User: A glycine in a loop of the bacterial protein ApaG leaves its backbone open to hydrogen bonding. How does this antibody Fv engage it?

Target: MRSRRTNGVRVDVSVEYVQGKSTPALNQYLFAYEITISNENPEAVQLLHRHWTITDALGRVEEVKGPGVIGKQPRLKPGESFTYDSFCPLPTPFGSMRGTFKMMRDNGAIFEVEVPLFSLVQVETKGPGDGKGTADFLPPLT

Starting design: VH: QITLKESGPTLVKPTQTLTLTCTFSGFSPTKNGRRMSWIRQPPGKALEWLALISTSDDTQNNPSLKSRLTVTKDTSKNQVVLTMTNMDPVDTATYYCARMTLTGPFDYWGQGTLVTVSS VL: DIQMTQSPSSLSTSVGDRVTITCRASQGILRALAWYQQKPGKAPKLLIYEADKLQSGVASRFSGSGSGTDFTFTISSLQPEDVATYFCQQDYSPPFTFGQGTKLEIK

Folding the sequences together gives this model.
């Protein structure tokens, strides 16, 4: 899990490689991510826009901009959180994703919130462990 | 420790509406929410997936039962509620709630509750 | 809907034997397949996910393989506590569907 706080808003990200829905032979690698946005300000804030920067293993960059996340523009009261999950397809077995949210206070003030850079890495199974697990890898996600 | 427990009536008359509650624990308020599902198992038969509710409260229902099912979530109480209308004796089953992993399968299940639909 | 067909429907064998159960999907599901163990009167327990990955806390004698439409579940050396019904399940697309199960007994 990666975490970052900007202007009183905390963003937490968790990522998993979806081996069962990926097709490496066709250069199709699917990653699932979950984001929690927590308002630690004393006033309400509303998510208006997202900006994603997605980088694959060959250094190719895709940018995604748009209103809200998953078709929603959550308004968060003080202490409230919003959690959602989504998917990122890559043409390579690893890459990275970063971004920003554009937020608005009730008085109309606009500010940006940073999403921590997180790695999208294909999990490799390492054979049987000593009974504690069957796969272990450490992308620099934290 | 992650636990899930189903509660609700064990006997329902035909045409009545069933309401089941899944109460889960072992998640801290700071843990990521998970997608939750309802699954049933008629006596001696295969499991049947009924519905899910996402971390953002979006839902998907099994198309074969779509109009009969409603799933809601109360995050303040750690509860997921299944409502199933127009119960029939063929709906007699053990009803489970289950937590979904981020990648798809069900990693934690409740113990289940047997619901009998009978006059 | 994706139909999941298991074989055999029941199996009786001895402690220490190798057990093999197969599961066939009615269409390709890549490796989006899970295996569960269900003991009488109990909820299912996840053993294998993504066709071949062992769930945390599950004994290493359990394994899975396959992709596309044909999948295999194996117990390398049967133990007394493995008496149960075993199910495959696809998580490729809703509605998520389960095999009819294989009842495993010890002679």
């Amino acid at each position: 899990m990666r975490s970052r706080r900007t202007n009183g808003v905390r963003v937490d990200v968790s990522v998993e490689y979806v081996q069962g829905k990926s097709t490496p032979a066709l250069n199709q690698y699917l990653f699932a991510y979950e984001i929690t946005i927590s308002n630690e300000n004393p006033e309400a804030v509303q998510l208006l826009h997202r900006h994603w920067t997605i980088t694959d293993a060959l250094g190719r960059v895709e940018e995604v901009k748009g209103p809200g996340v998953i078709g929603k523009q959550p308004r968060l009261k003080p202490g409230e959180s919003f959690t959602y999950d989504s998917f990122c397809p890559l043409p390579t077995p690893f890459g990275s994703m970063r971004g920003t949210f554009k937020m608005m206070r009730d008085n109309g003030a606009i500010f940006e919130v940073e999403v921590p850079l997180f790695s999208l890495v294909q999990v490799e199974t390492k054979g049987p462990g000593d009974g504690k697990g069957t796969a272990d890898f450490l992308p620099p996600l934290t | 420790q992650i636990t899930l427990k189903e509660s609700g009536p064990t006997l329902v008359k035909p045409t009545q509406t069933l309401t089941l509650t899944c109460t889960f624990s072992g998640f801290s308020p700071t843990k990521n929410g998970r997608r939750m599902s309802w699954i049933r198992q008629p006596p001696g038969k295969a499991l049947e997936w009924l519905a899910l509710i996402s971390t953002s409260d979006d839902t998907q229902n099994n198309p074969s039962l779509k109009s009969r099912l409603t799933v809601t979530k109360d995050t303040s109480k750690n509860q997921v509620v299944l409502t199933m209308t127009n119960m029939d004796p063929v709906d007699t089953a053990t009803y489970y709630c289950a937590r979904m992993t981020l990648t798809g399968p069900f990693d934690y299940w409740g113990q289940g509750t047997l619901v009998t639909v009978s006059s | 809907d994706i139909q999941m067909t298991q074989s055999p429907s029941s199996l009786s064998t001895s402690v220490g034997d190798r057990v093999t159960i197969t599961c066939r999907a009615s269409q390709g599901i890549l490796r989006a397949l899970a295996w569960y163990q269900q003991k009488p009167g109990k909820a299912p327990k996840l053993l294998i996910y993504e066709a071949d990955k062992l769930q945390s806390g599950v004994a290493s004698r359990f394994s899975g393989s396959g992709s596309g439409t044909d999948f295999t579940f194996t117990i390398s050396s049967l133990q007394p506590e493995d008496v149960a019904t075993y199910f495959c399940q696809q998580d490729y697309s809703p509605p998520f569907t389960f095999g009819q199960g294989t009842k495993l007994e010890i002679k």

Advisor: Numbering sequentially along each chain, that is target Gly20, and light-chain Arg31, Ala32 and Glu50 hydrogen-bond to its backbone. The heavy chain covers the neighbouring strands and target Lys72. All structures and outcomes here are computed predictions of the interface, not measurements.

User: How is binding affected by heavy-chain G33N with T55R?

Advisor: Negatively, in the prediction, so the starting design remains the baseline. Heavy-chain Gly33 grazes target Glu34 and Thr83, whereas Asn33 makes no lasting contact. Arg55 rests against target Thr83 as the threonine does, but the pose shifts. Added bulk at either position may be responsible.

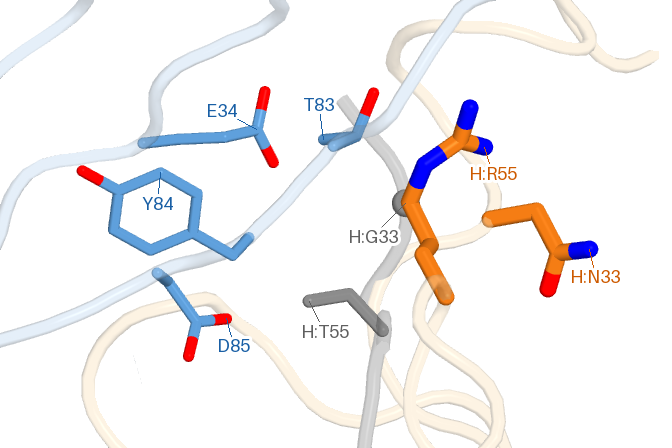
Heavy-chain T55R and G33N near target Glu34 and Thr83, with old side chains gray, new ones orange and target residues blue. In every panel, a dashed line is a polar contact in that particular model; the description keeps to bonds found in a majority of the models.

User: Does heavy-chain T55A with light-chain K53R weaken binding?

Advisor: No, it strengthens predicted binding, and both mutations enter the baseline. Heavy-chain Ala55 still touches target Thr83, while light-chain Arg53 packs against target Gln19 without the lysine's hydrogen bond. The pose shifts, adding backbone hydrogen bonds from light-chain Glu50 to target Gln19 and light-chain Tyr92 to target Lys21. That reseating may explain the gain, though neither mutation can be credited alone.

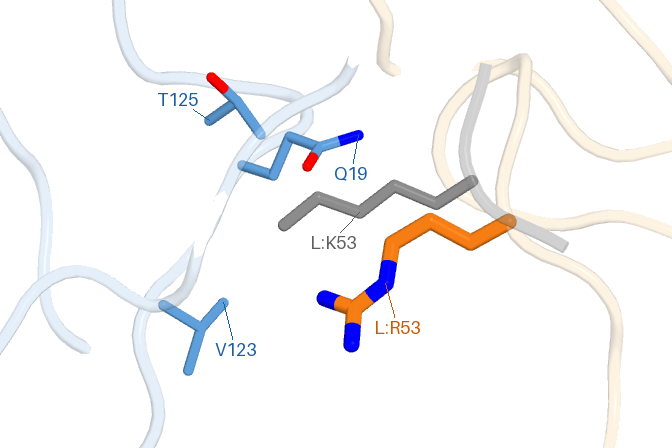
Light-chain K53R with target Gln19, Val123 and Thr125.

User: In what direction, if any, would heavy-chain S56M move binding?

Advisor: Sharply downward, as modelled. Heavy-chain Ser56 lies against target Phe82 and bonds backbone to backbone with target Thr83. The methionine variant has no reliable placement, perhaps because so close an approach leaves little room for a long side chain. Serine stays.

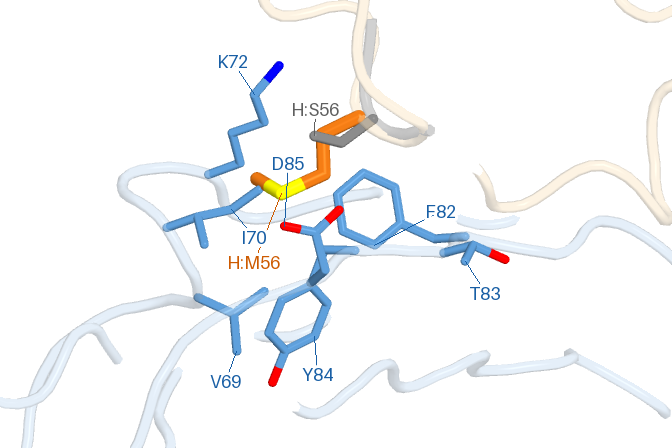
Heavy-chain S56M, overlaid on the baseline pose, near target Lys72, Phe82 and Thr83.

User: Is heavy-chain D58W with light-chain Y92D an improvement over the baseline?

Advisor: No, it's a large predicted step backward. In the baseline, heavy-chain Asp58 forms a salt bridge with target Lys72, and the light-chain Tyr92 backbone bonds to target Lys21. Tryptophan cannot replace that charge pairing, but the variant's pose is uncertain and either mutation could contribute.

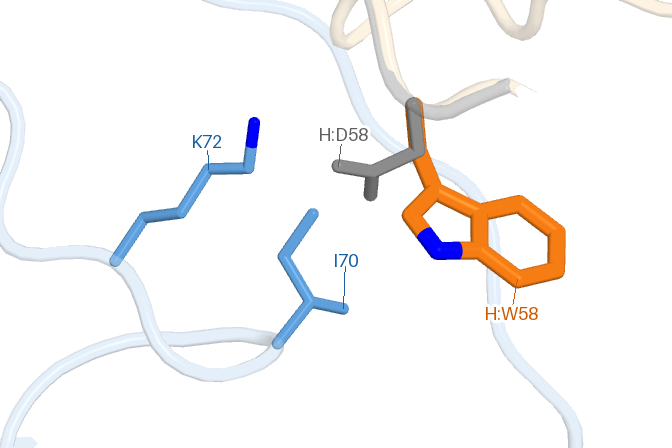
Heavy-chain D58W, overlaid on the baseline pose, beside target Ile70 and Lys72.

User: Is heavy-chain T103Y a gain-of-affinity mutation?

Advisor: No, it reduces predicted affinity. Heavy-chain Thr103 sits against target Glu16 and Val18, while tyrosine instead packs and hydrogen-bonds with target Lys132. The pose moves, and the backbone bonds gained by light-chain Glu50 and Tyr92 disappear. The larger ring seems to win its new contact at the light chain's expense.

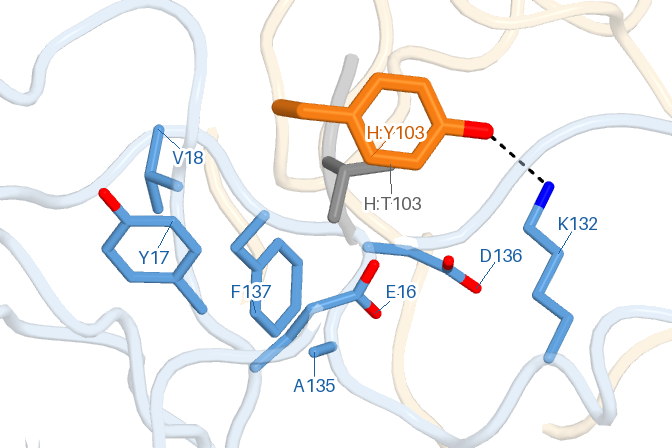
Heavy-chain T103Y with target Glu16, Val18 and Lys132.

User: How is binding affected by heavy-chain L102V with light-chain L30R?

Advisor: Very negatively, by prediction. Heavy-chain Leu102 lies across target Glu16, Ala32 and Asp85, and light-chain Leu30 leans on target Lys21. No dependable pose emerges for the variant. Valine may be too short for its patch, but this round cannot separate the mutations.

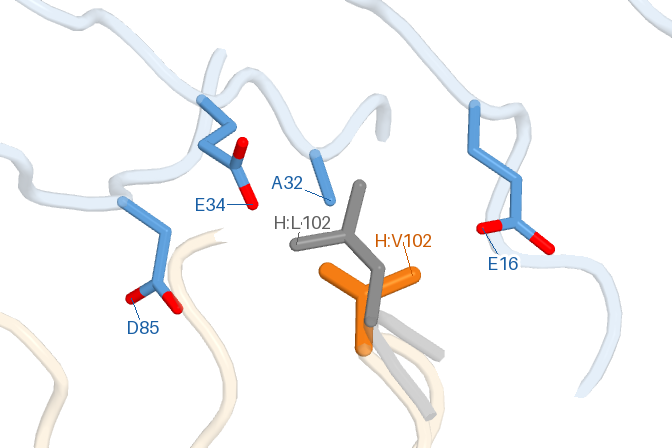
Heavy-chain L102V with target Glu16, Ala32 and Asp85.

User: Does light-chain R31G with R53S weaken binding?

Advisor: Yes, predicted binding falls steeply. Both arginines pack against target Gln19, and light-chain Arg31 also pairs its backbone with that of target Gly20. The variant cannot be placed with confidence. Smaller residues probably give up packing, and glycine may loosen the binder's loop.

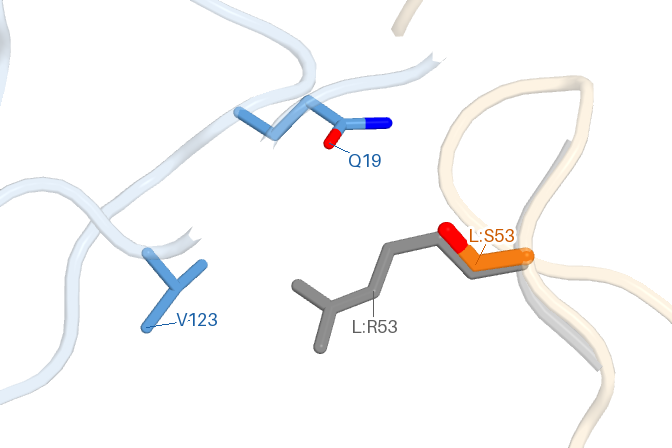
Light-chain R53S, overlaid on the baseline pose, near target Gln19 and Val123.

User: Which way, if any, would heavy-chain Q60E with light-chain L30K move binding?

Advisor: Upward, as computed, and both are carried forward. Light-chain Lys30 keeps the leucine's packing against target Lys21 and adds hydrogen bonds to that residue's backbone and to target Thr23. As the pose shifts, light-chain Ala32 moves its packing from target Lys21 to Gly20. Heavy-chain position 60 has no persistent contact either way, so lysine is the likelier contributor, though it isn't tested alone.

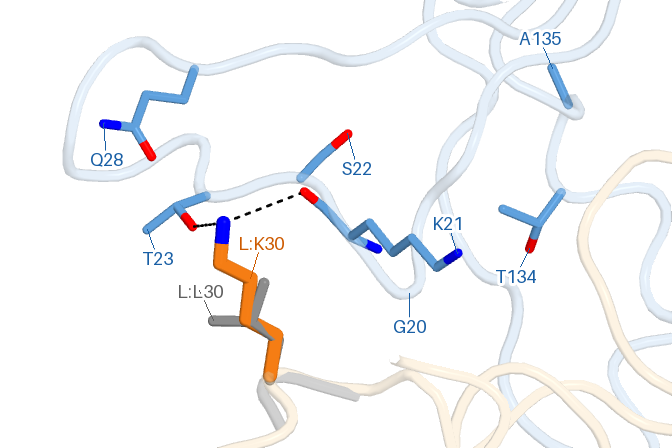
Light-chain L30K with target Gly20, Lys21 and Thr23.

User: Is light-chain D52N an improvement over that baseline?

Advisor: Yes, a predicted improvement, and it joins the baseline. Aspartate and asparagine both hydrogen-bond to target Gln19, but light-chain Arg31 now regains a bond to that residue's backbone. Shedding a negative charge while staying polar may suit this spot.

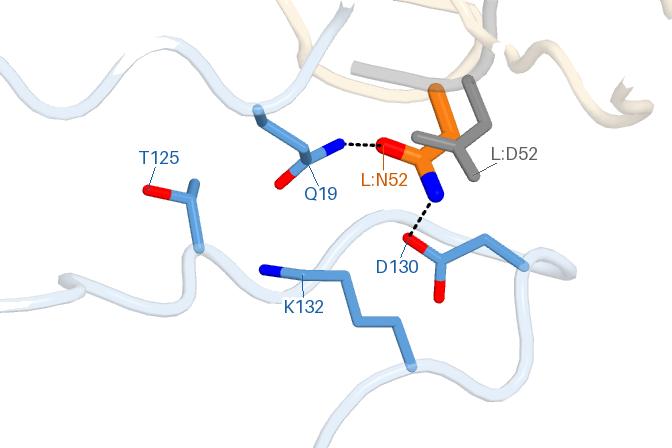
Light-chain D52N with target Gln19, Thr125 and Asp130.

User: Does heavy-chain K31T with light-chain Y92L bring a gain in affinity?

Advisor: No, predicted affinity is about unchanged, so neither is kept. Heavy-chain position 31 makes no stable contact before or after, and light-chain Leu92 only brushes target Lys21, as tyrosine does in this baseline. Heavy-chain Leu102 picks up packing against target Tyr33 without evident benefit.

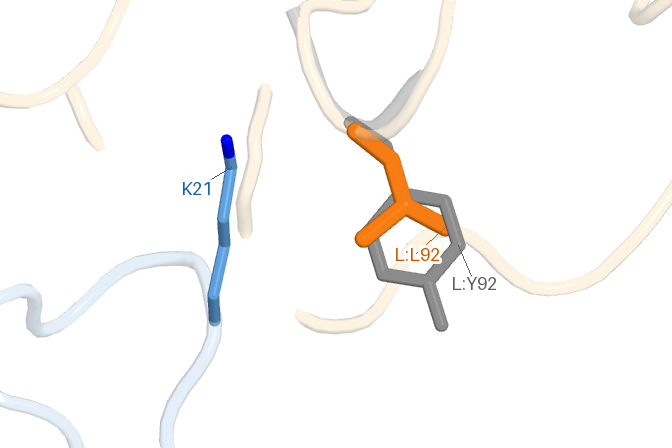
Light-chain Y92L beside target Lys21.

User: How is binding affected by heavy-chain R34K with L102Q?

Advisor: Very negatively, in the prediction. Heavy-chain Arg34 only skims target Glu34, whereas Leu102 covers target Glu16, Ala32 and Asp85. The variant finds no convincing pose. Polar glutamine may replace that packing poorly, although R34K could also matter.

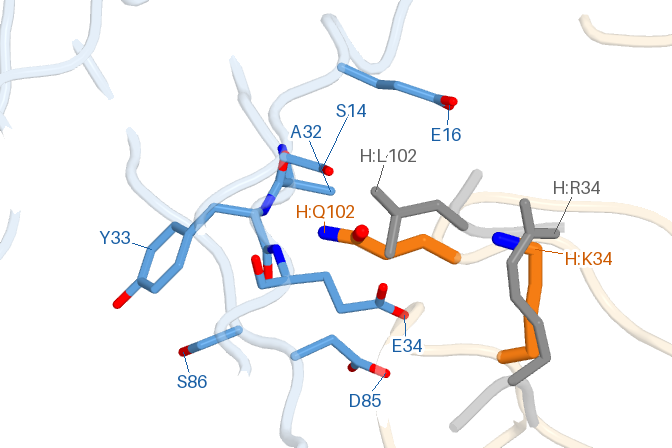
Heavy-chain L102Q and R34K, overlaid on the baseline pose, near target Glu16, Ala32, Glu34 and Asp85.

User: Does light-chain R53E weaken binding?

Advisor: Yes, greatly, as modelled. Light-chain Arg53 packs against target Gln19 and Thr125 and hydrogen-bonds to the latter. Glutamate bonds to Gln19 but sits close to target Glu124, suggesting charge repulsion. The pose shifts, and despite new packing elsewhere, light-chain Lys30 loses its bond to the target Lys21 backbone, and the light-chain Glu50 backbone loses its bond to Gln19.

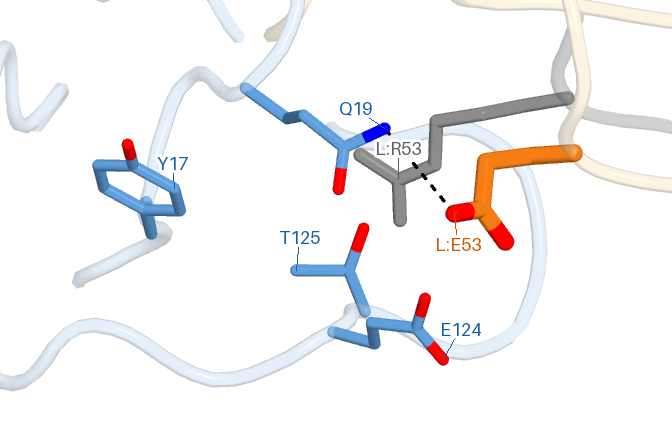
Light-chain R53E with target Gln19, Glu124 and Thr125.

User: In what direction, if any, would heavy-chain S56T with light-chain E50Y move binding?

Advisor: Far downward, by prediction. Heavy-chain Ser56 fits against target Lys72 and Phe82, while light-chain Glu50 packs against target Gln19 and Gly20 and hydrogen-bonds to their backbone. The variant's placement is unresolved. Either the branched threonine or the bulky tyrosine could disturb these close fits.

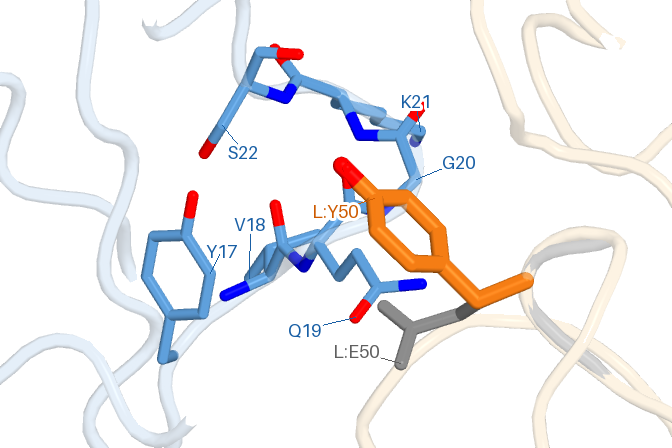
Light-chain E50Y, overlaid on the baseline pose, near target Gln19 and Gly20.

User: Is heavy-chain L102N with light-chain E50N an improvement over the baseline?

Advisor: No, it's a big step backward in predicted binding. The leucine that covers the target's strands and the glutamate that holds its loop are both gone, and no trustworthy pose remains. Asparagine may be too polar for the first role and too short for the second.

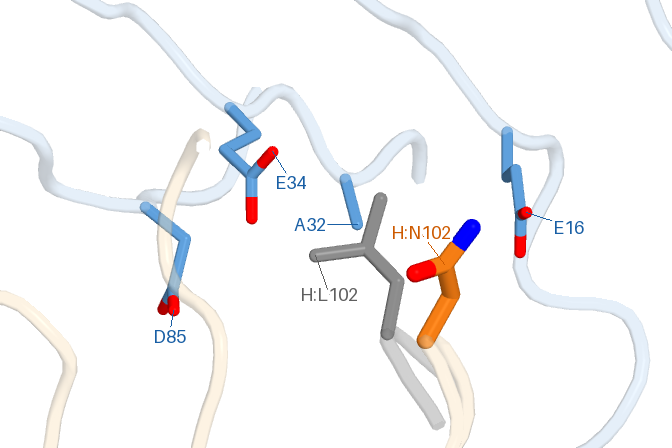
Heavy-chain L102N, overlaid on the baseline pose, near target Glu16, Ala32 and Asp85.

User: Is light-chain E50H a gain-of-affinity mutation?

Advisor: No, expected affinity drops sharply. The pose is too uncertain to assign histidine any contacts, but this round isolates light-chain Glu50. Its carboxylate probably accepts hydrogen bonds from the backbone of target Gln19 and Gly20 in a way histidine cannot, which also fits the tyrosine and asparagine results.

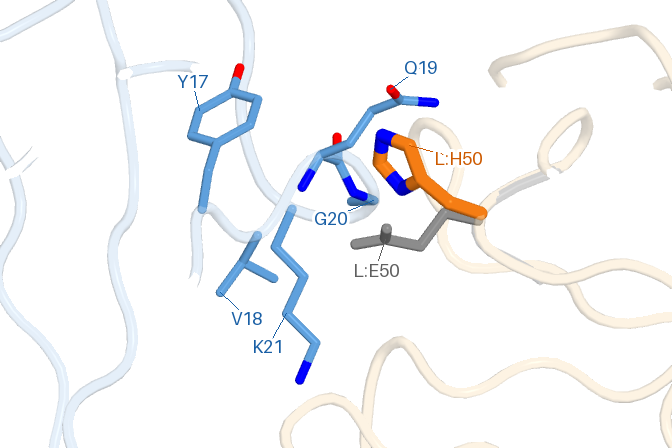
Light-chain E50H, overlaid on the baseline pose, near target Gln19, Gly20 and Lys21.

User: Which design comes out best overall?

Advisor: The one carrying heavy-chain T55A and Q60E with light-chain L30K, D52N and K53R. It is predicted to bind far better than the start, with a confidently modelled interface.

Final design: VH: QITLKESGPTLVKPTQTLTLTCTFSGFSPTKNGRRMSWIRQPPGKALEWLALISASDDTENNPSLKSRLTVTKDTSKNQVVLTMTNMDPVDTATYYCARMTLTGPFDYWGQGTLVTVSS VL: DIQMTQSPSSLSTSVGDRVTITCRASQGIKRALAWYQQKPGKAPKLLIYEANRLQSGVASRFSGSGSGTDFTFTISSLQPEDVATYFCQQDYSPPFTFGQGTKLEIK

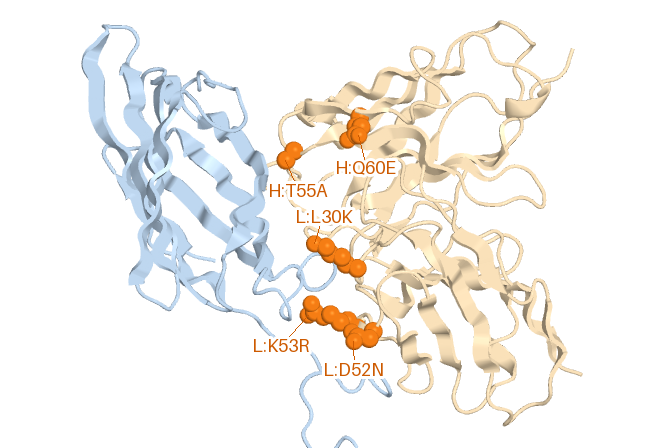
The final complex, with the target pale blue, the binder pale orange and side chains that differ from the start as orange spheres.

User: What does this target want from a binder?

Advisor: The predictions favor a light chain that hydrogen-bonds along the target loop from Gln19 to Thr23. That means glutamate at 50, neutral asparagine at 52 and a positive residue at 53, supported by the backbones of Arg31 and Ala32. Lysine at 30 also looks useful, though its evidence comes from a paired change.

On the heavy chain, they favor small residues at 55 and 56 against target Phe82 and Thr83, and compact threonine at 103. Paired changes suggest keeping leucine at 102 over the strands and aspartate at 58 opposite target Lys72. Heavy-chain Arg35 also forms a salt bridge with target Asp85, but is never varied.

They argue most directly against bulk at heavy-chain 56 or 103, a negative charge at light-chain 53, and replacing light-chain Glu50.